The target is a bacterial acyltransferase, and the sequence used here may represent just one domain of it. The binding site lies in the C-terminal half of the chain, on a surface of short strands and loops where prolines sit among charged residues. The binder is a nanobody (VHH) of 112 residues. All structures and binding effects here are model predictions, so experiments could show something different.

Target sequence: MSFAKGIDIRSPHLVEIGHHVSFGKNFTCEVDVRIGNHVLVSSNVSFIGKDHPFEDPSTTVYEAARLDNSFVEVGSDVLIGFGSIIVGSVRVGDGCIIGAGSVVVQDLPPYTVCAGVPAKPIRPRYRHSSEGELQPESPPERVD

Starting nanobody: EVQLVESGGGLVQAGGSLRLSCVASGIDISKNYMAWYRQPPGNERDWVATISPRGIQLADSVKGRFTVSRDNAKNTLYLQMNSLEPEDTATYYCWDANNGIWGQGTLVTVSS

This is the structural model for those sequences.
């Protein structure tokens, strides 16, 4: 029996998940995590820590020590789109919408549609009412 | 009633500076995610900056030229705009992400 070399599986020290949280297929989490309420995590989403340091010319990437654990905090009323990756320590604000295939490496603001590699704000989740557009609804209150 | 009122827009030559203000009433903005957006003539609103108790984020197009700050005693959000370029011409809006409230906007025109 043999194991693939270079696999570093970490158990998170903190996992706090609220109510009405759904996970799609192939969810992986290698970091400490807190998730609020009413959160949809689509399929193929990963929460990963920072990898090995690579700026020291006296060692190889393979032989460098892993960095410290990361912590991901996700608010309430969040959608994390299919195939997205959250990297390192970040906070995803309440009501945030993360588009499919995004790579999240910085904190994301609440009630905002964010996407990309790296993920960035695109627009407010609820559109501004102007020139006859529909008035946005206030998001429901979540999380104490 | 919650209200956001922007001011400080105007006409300025390229390379110049302006400071925009957004005065909030009916809410305490000290703990909220506040943002600046801008709408160039004939275009959609674009994200400019976000400020919260956890920090500040700026759009790549304005990094190094704009700064955002907050004066909690005056319940006021600021956008300091330096090294202005004609492409910065837009109506600038203050937005409270927590309450979903926009200001009316203040027009900034940058002439070449």
């Amino acid at each position: 029996m043999s194991f693939a070399k270079g696999i570093d599986i970490r158990s998170p020290h903190l996992v706090e998940i609220g109510h009405h949280v759904s996970f799609g297929k192939n969810f992986t989490c290698e970091v400490d995590v807190r998730i609020g309420n009413h959160v949809l995590v689509s399929s193929n989403v990963s929460f990963i820590g920072k990898d090995h340091p690579f700026e020291d010319p006296s060692t190889t990437v393979y032989e460098a020590a892993r960095l410290d654990n990361s912590f991901v905090e996700v608010g309430s009323d969040v959608l994390i789109g299919f195939g997205s990756i959250i990297v390192g320590s970040v906070r995803v604000g309440d009501g945030c919408i993360i588009g499919a295939g995004s790579v999240v490496v910085q904190d994301l603001p609440p009630y905002t549609v964010c996407a990309g590699v790296p993920a960035k704000p695109i627009r407010p989740r609820y559109r501004h009412s102007s020139e006859g557009e529909l008035q946005p609804e206030s998001p429901p209150e979540r999380v104490d | 009633e919650v209200q956001l009122v922007e001011s400080g827009g105007g006409l300025v030559q390229a390379g110049g500076s302006l400071r925009l203000s957004c005065v909030a009433s009916g809410i305490d903005i000290s703990k909220n995610y506040m943002a600046w957006y801008r709408q160039p003539p004939g275009n959609e609103r674009d994200w400019v900056a976000t400020i919260s108790p956890r920090g500040i984020q700026l759009a790549d197009s304005v990094k190094g030229r704009f700064t955002v700050s907050r004066d909690n005693a005056k319940n006021t959000l600021y956008l300091q705009m330096n090294s202005l370029e004609p492409e910065d011409t837009a109506t600038y809006y203050c937005w409270d992400a927590n309450n979903g409230i926009w200001g009316q906007g203040t027009l900034v025109t940058v002439s070449s």

Residues are numbered sequentially along each chain, with no antibody numbering scheme. In the starting complex, the nanobody's Y33 and A97 rest on the target's P109–P110 loop, while its R54 and Q57 reach target D107. The nanobody's framework is also involved: W47 lies on target P121, D60 pairs with target K120, and Y37, R45, W95 and W102 cover the area around target P124 and H128. Each step makes one mutation in the nanobody and compares the variant with the reference, meaning the best design so far.

Step 1 is R54L, in CDR2. R54 forms a salt bridge with target D107 and packs against both D107 and target R91, despite sharing the latter's positive charge. Compared with the reference, the variant's predicted binding is far worse. No reliable pose emerges, so the leucine's contacts are unknown. Leucine removes the like-charge pairing but also the salt bridge, which is probably the more important of the two. The reference is unchanged.

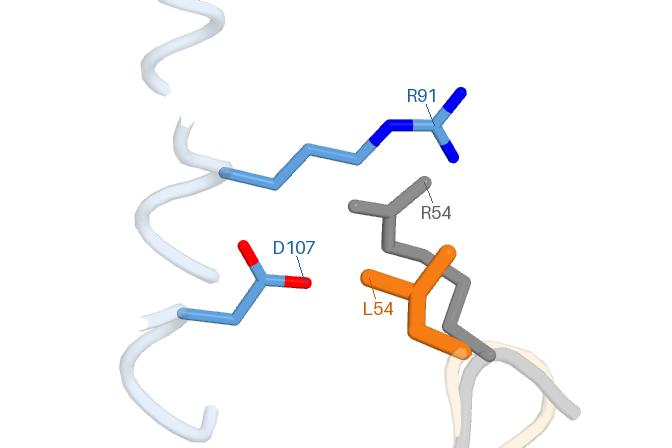
R54L near target R91 and D107, with the variant laid onto the earlier pose; in the close-ups the old side chain is gray, the new one orange and target residues blue. In every panel, a dashed line is a polar contact in that particular model; the description keeps to bonds found in a majority of the models.

Step 2 is Y33P, in CDR1, where the tyrosine lies against target P109 and P110. For the nanobody carrying Y33P, association is predicted to be strongly disfavored relative to the reference. The variant cannot be placed on the target with confidence. Aromatic rings stack well on proline rings, and that surface is presumably lost here. Proline may also distort the nanobody's backbone. Y33 stays.

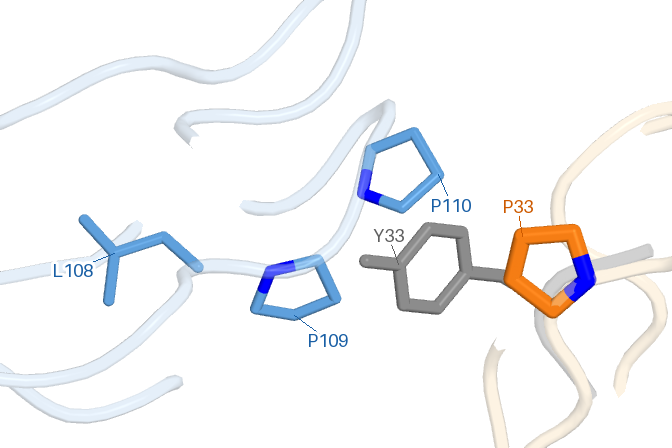
Y33P beside target L108, P109 and P110, with the variant laid onto the earlier pose.

Step 3 is G100R, in CDR3. The glycine has no consistent contact with the target. The prediction is that G100R greatly strengthens binding. The arginine packs on target Y111 and Y126, and the pose shifts. Nanobody E44 gains a salt bridge with target R127, while nanobody R45 loses its hydrogen bond to target H128. A long side chain ending in a flat, positive group suits tyrosine rings, so the new packing probably contributes, though the rearrangement may share the credit. This variant becomes the reference.

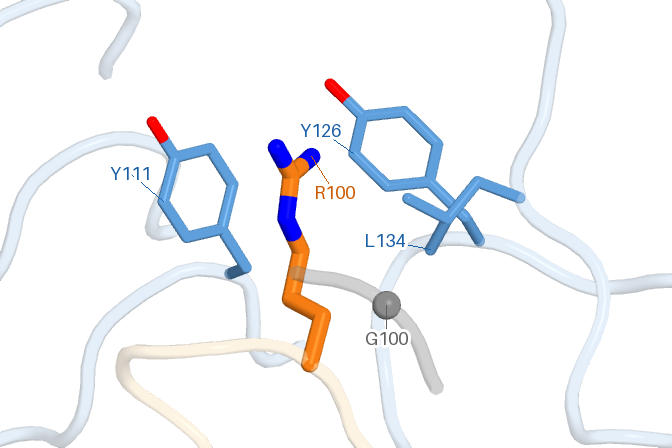
G100R with target Y111, Y126 and L134.

Step 4 is R54H. In the new reference, R54 still packs on target R91 and D107 and makes its salt bridge to D107. Predicted affinity for the target worsens. Histidine keeps the packing on R91 but loses D107, and as the pose moves, nanobody Y33 also gives up the hydrogen bond and packing it has with D107 in the reference. Histidine is shorter and mostly uncharged at neutral pH, which likely makes it a poor partner for this aspartate. R54 is kept.

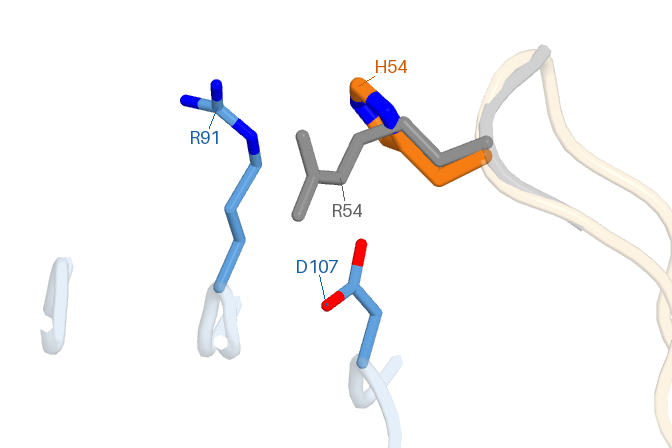
R54H with target R91 and D107, the old nanobody laid onto the new pose.

Step 5 is R100H, replacing the arginine that lies on target Y111 and Y126. Computed against the reference, the outcome is negative for binding. Histidine touches both tyrosines and adds target P139. The pose shifts, however, taking nanobody Y33 off target D107 and breaking a hydrogen bond between nanobody Q57 and target Q106. The loss may come from those changes across the interface, from the missing positive charge, or from both. The reference keeps R100.

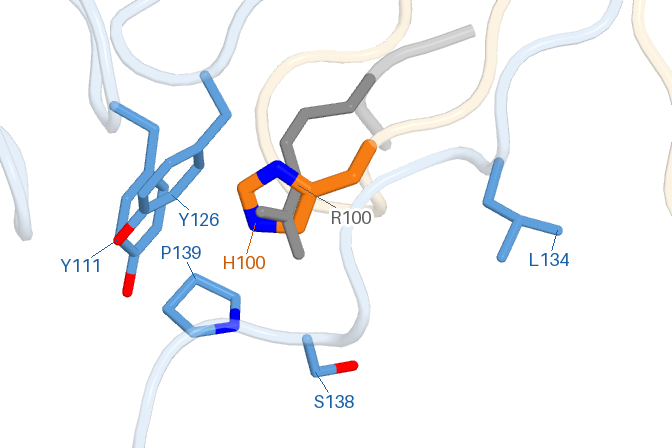
R100H among target Y111, Y126, L134, S138 and P139.

Step 6 is Y33S. The tyrosine here hydrogen-bonds to target D107 and packs on D107, P109 and P110. Judged against the reference, Y33S confers greatly diminished binding in the model. The pose changes, and serine touches only P109. It retains a hydroxyl, but appears too short to carry it to D107 or to cover the proline pair. The mutation is dropped.

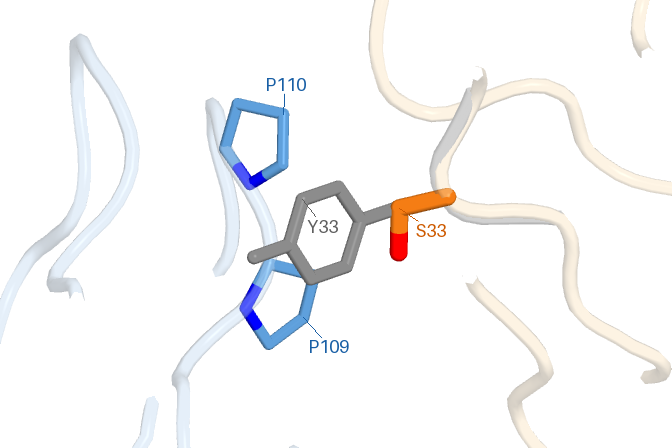
Y33S beside target P109 and P110, the old nanobody laid onto the new pose.

Step 7 is L58K, in CDR2, where the leucine only grazes target K120. Set against the reference, the variant's predicted binding is about equivalent. The pose moves somewhat, and lysine makes the same marginal contact with K120. This side chain seems peripheral enough that even a positive charge carries no evident cost. With nothing gained, L58 remains.

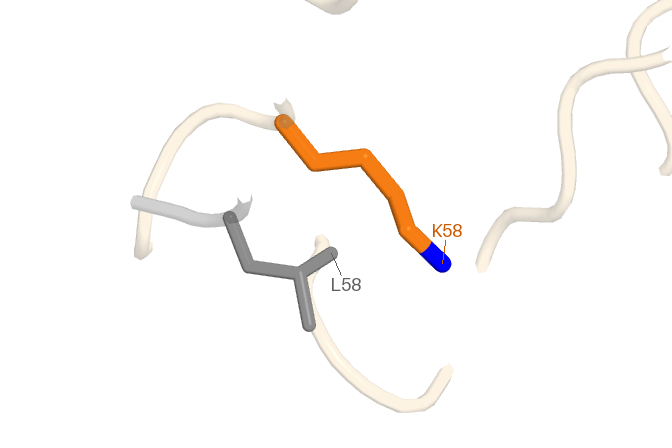
L58K, with no target residue close enough to be drawn.

Step 8 is R100M, again at the arginine on target Y111 and Y126. With this mutation, modelled association is disfavored relative to the reference. Methionine packs on both tyrosines and on target P139, as histidine does, this time without a notable change of pose. Since both replacements touch the tyrosines and still fall short, contact alone seems insufficient. Arginine may add a cation–π attraction, the pull between a positive charge and an aromatic face. R100 stays.

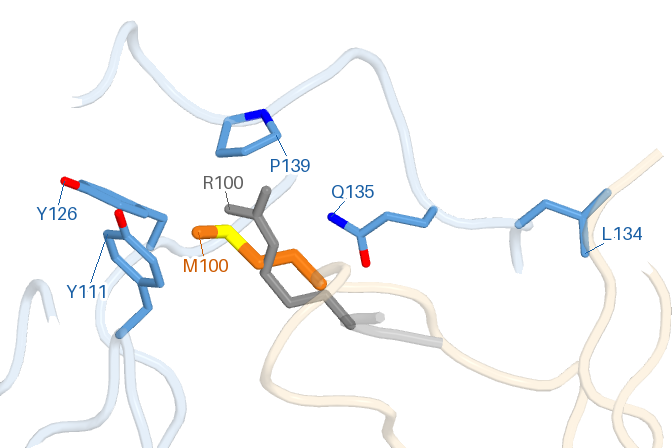
R100M among target Y111, Y126, L134, Q135 and P139.

Step 9 is Q57H, in CDR2. In the reference, the glutamine hydrogen-bonds to target Q106. The expectation from the model is that Q57H weakens binding severely. Histidine keeps a hydrogen bond to Q106 and also packs against it, in a shifted pose. These contacts do not explain the loss, though a rigid ring may fit here less easily than a flexible chain. The reference is unchanged.

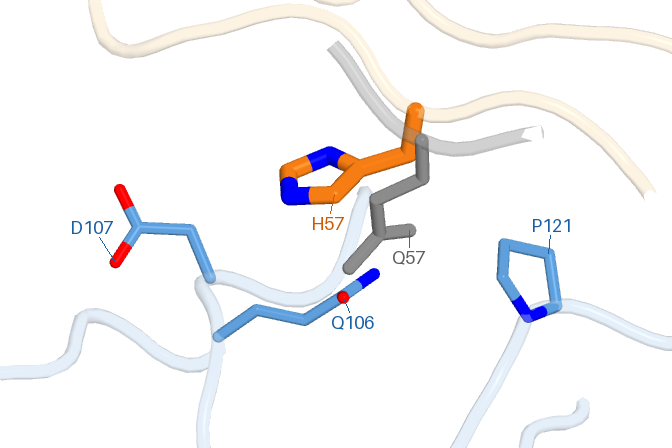
Q57H near target Q106, D107 and P121.

Step 10 repeats R54L, now with R100 present. As before, R54 packs on target R91 and D107 and forms the salt bridge with D107. Predicted affinity worsens sharply, and once more there is no trustworthy pose. The gain from G100R evidently cannot compensate. Together with R54H, this suggests that the position needs a long, positive side chain to pair with D107. R54 is retained.

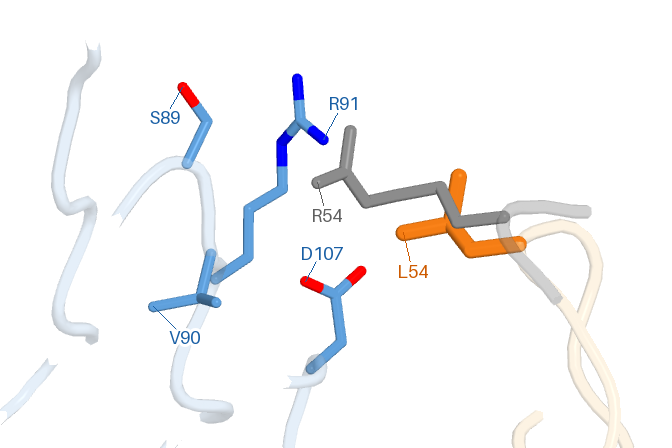
R54L with target S89, V90, R91 and D107.

Step 11 is A97D, in CDR3, where the alanine's methyl group rests on target P110. The computed outcome against the reference is strongly negative for binding. The model settles on no convincing pose. A plausible reason is that aspartate brings extra bulk and a charge against a nonpolar proline ring, which cannot replace the water a carboxylate must shed. A97 stays.

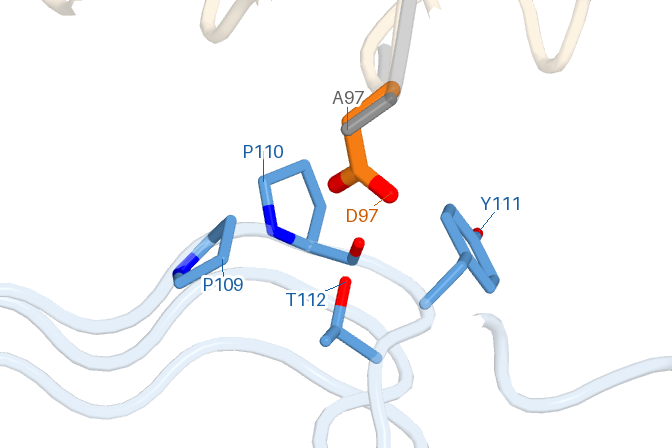
A97D near target P109, P110, Y111 and T112, with the variant laid onto the earlier pose.

Step 12 is A97L, at the same contact with target P110. Relative to the reference, it is predicted to confer much poorer binding. This complex is also too uncertain for its contacts to be read. Because a nonpolar replacement fares badly just as a charged one does, size is the likely common cause, with little room for more than a methyl group. The reference keeps alanine.

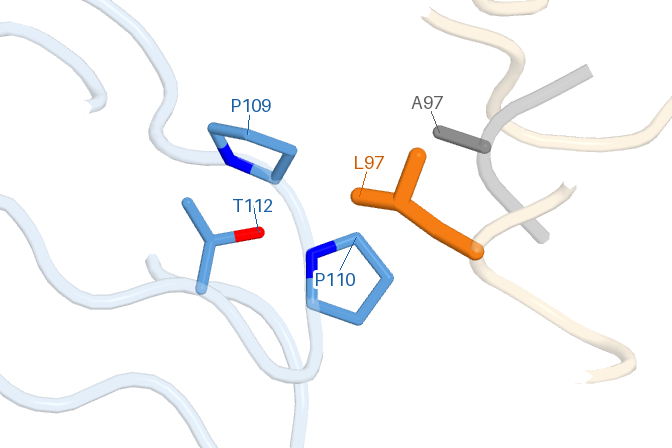
A97L near target P109, P110 and T112.

Step 13 is Y33N, replacing the tyrosine that spans target D107, P109 and P110 and hydrogen-bonds to D107. Assessed against the reference, its predicted binding is worse. In a shifted pose, asparagine reaches both prolines but loses D107. The penalty is smaller than with serine, perhaps because the flat amide preserves part of the ring's coverage. Y33 is kept.

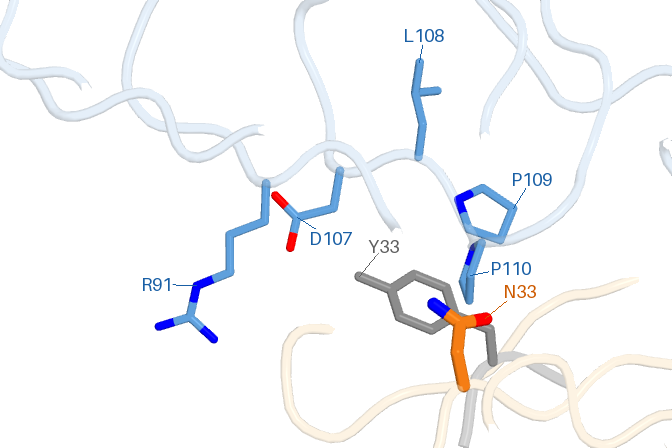
Y33N with target R91, D107, L108, P109 and P110.

Step 14 is Q57M, at the glutamine that hydrogen-bonds to target Q106. For this variant, predicted association is favored over the reference. Methionine gives up the hydrogen bond and packs on Q106 and target P121. The pose adjusts, and nanobody L58 gains a backbone hydrogen bond to target K120. Histidine keeps a bond to Q106 and does badly, so that bond seems to matter less than fit. A flexible, nonpolar chain may settle against P121 and let the neighboring backbone approach the target. Q57M joins G100R in the reference.

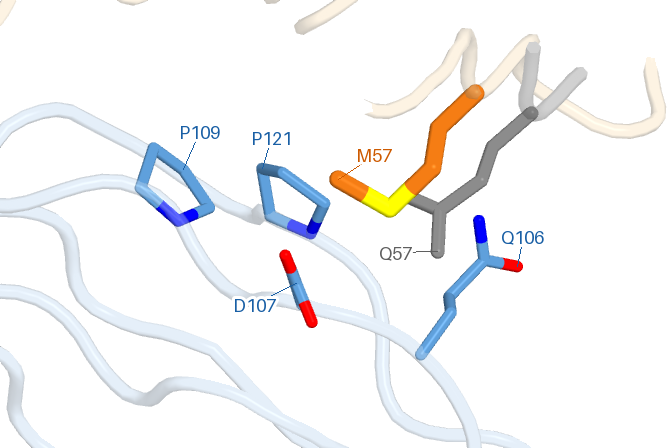
Q57M with target Q106, D107, P109 and P121.

Step 15 is G55T, in CDR2, at a glycine with no lasting target contact. The model's prediction is that G55T strengthens binding. Threonine packs on target Q106, while nanobody R54 loses its packing on target D107 but keeps the salt bridge. The added side chain probably fills unused space beside Q106, and replacing glycine may also steady the loop. G55T is carried into the reference.

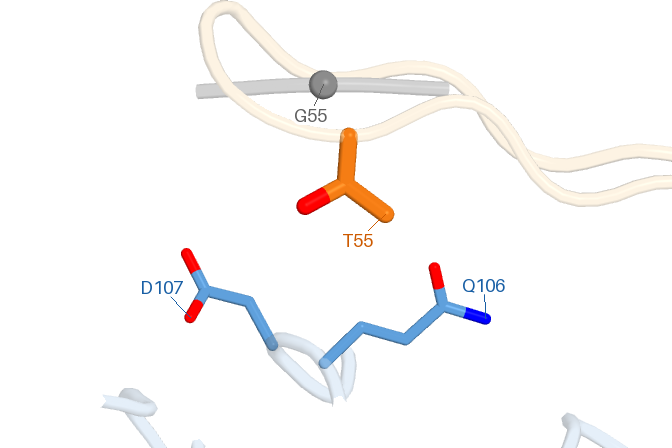
G55T beside target Q106 and D107.

Step 16 is Y33W. In the current reference, Y33 packs along target D107, L108, P109 and P110, with no hydrogen bond to D107. Predicted affinity is about maintained. Tryptophan covers the same residues, which suggests that a broad aromatic face is what counts and that the tyrosine hydroxyl is dispensable in this pose. The larger ring brings no clear benefit, so Y33 stays.

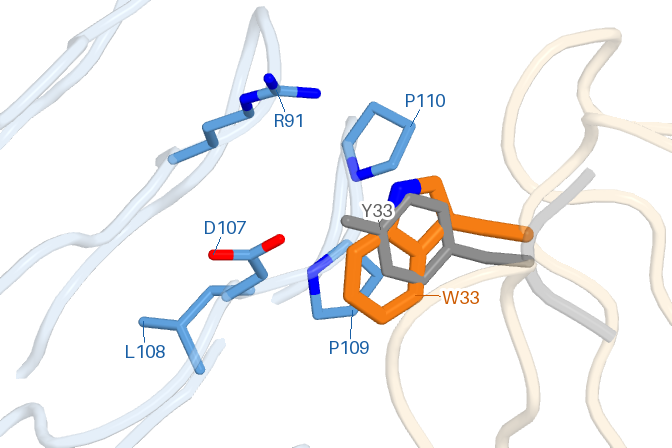
Y33W with target R91, D107, L108, P109 and P110.

The best design overall carries G55T, Q57M and G100R. It is predicted to bind far better than the starting nanobody, and its interface is modelled with confidence.

Final nanobody: EVQLVESGGGLVQAGGSLRLSCVASGIDISKNYMAWYRQPPGNERDWVATISPRTIMLADSVKGRFTVSRDNAKNTLYLQMNSLEPEDTATYYCWDANNRIWGQGTLVTVSS

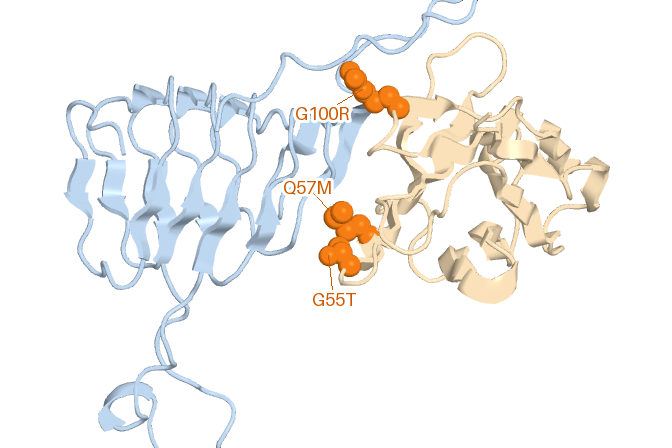
The whole final complex, with the target in pale blue, the nanobody in pale orange and the side chains that differ from the start as orange spheres.

For this target, the predictions favor a large aromatic residue at nanobody position 33, tyrosine or tryptophan, lying along target D107 to P110, and a small alanine at 97 against target P110. They favor arginine at 54 for the salt bridge to target D107, even with target R91 close by, and arginine at 100 against target Y111 and Y126. In CDR2, they also favor threonine at 55 on target Q106 and a flexible, nonpolar methionine at 57 on target P121. Position 58 contributes a backbone hydrogen bond to target K120, and its side chain appears to matter little.

The framework completes the modelled interface, although no step tests it. Nanobody Y37, W47, W95 and W102 (the last two flanking the CDR3 loop) lay aromatic rings on the target's K120–P124 strand. Nanobody E44 and D60 form salt bridges with target R127 and K120, respectively, and nanobody R45 regains its hydrogen bond to target H128.

The predictions disfavor proline or small polar residues at 33, leucine or histidine at 54, histidine at 57, larger side chains at 97, and giving up the arginine at 100. Touching more target residues is no guarantee of a gain, since the side chain's shape and charge also appear to need to match the surface it meets.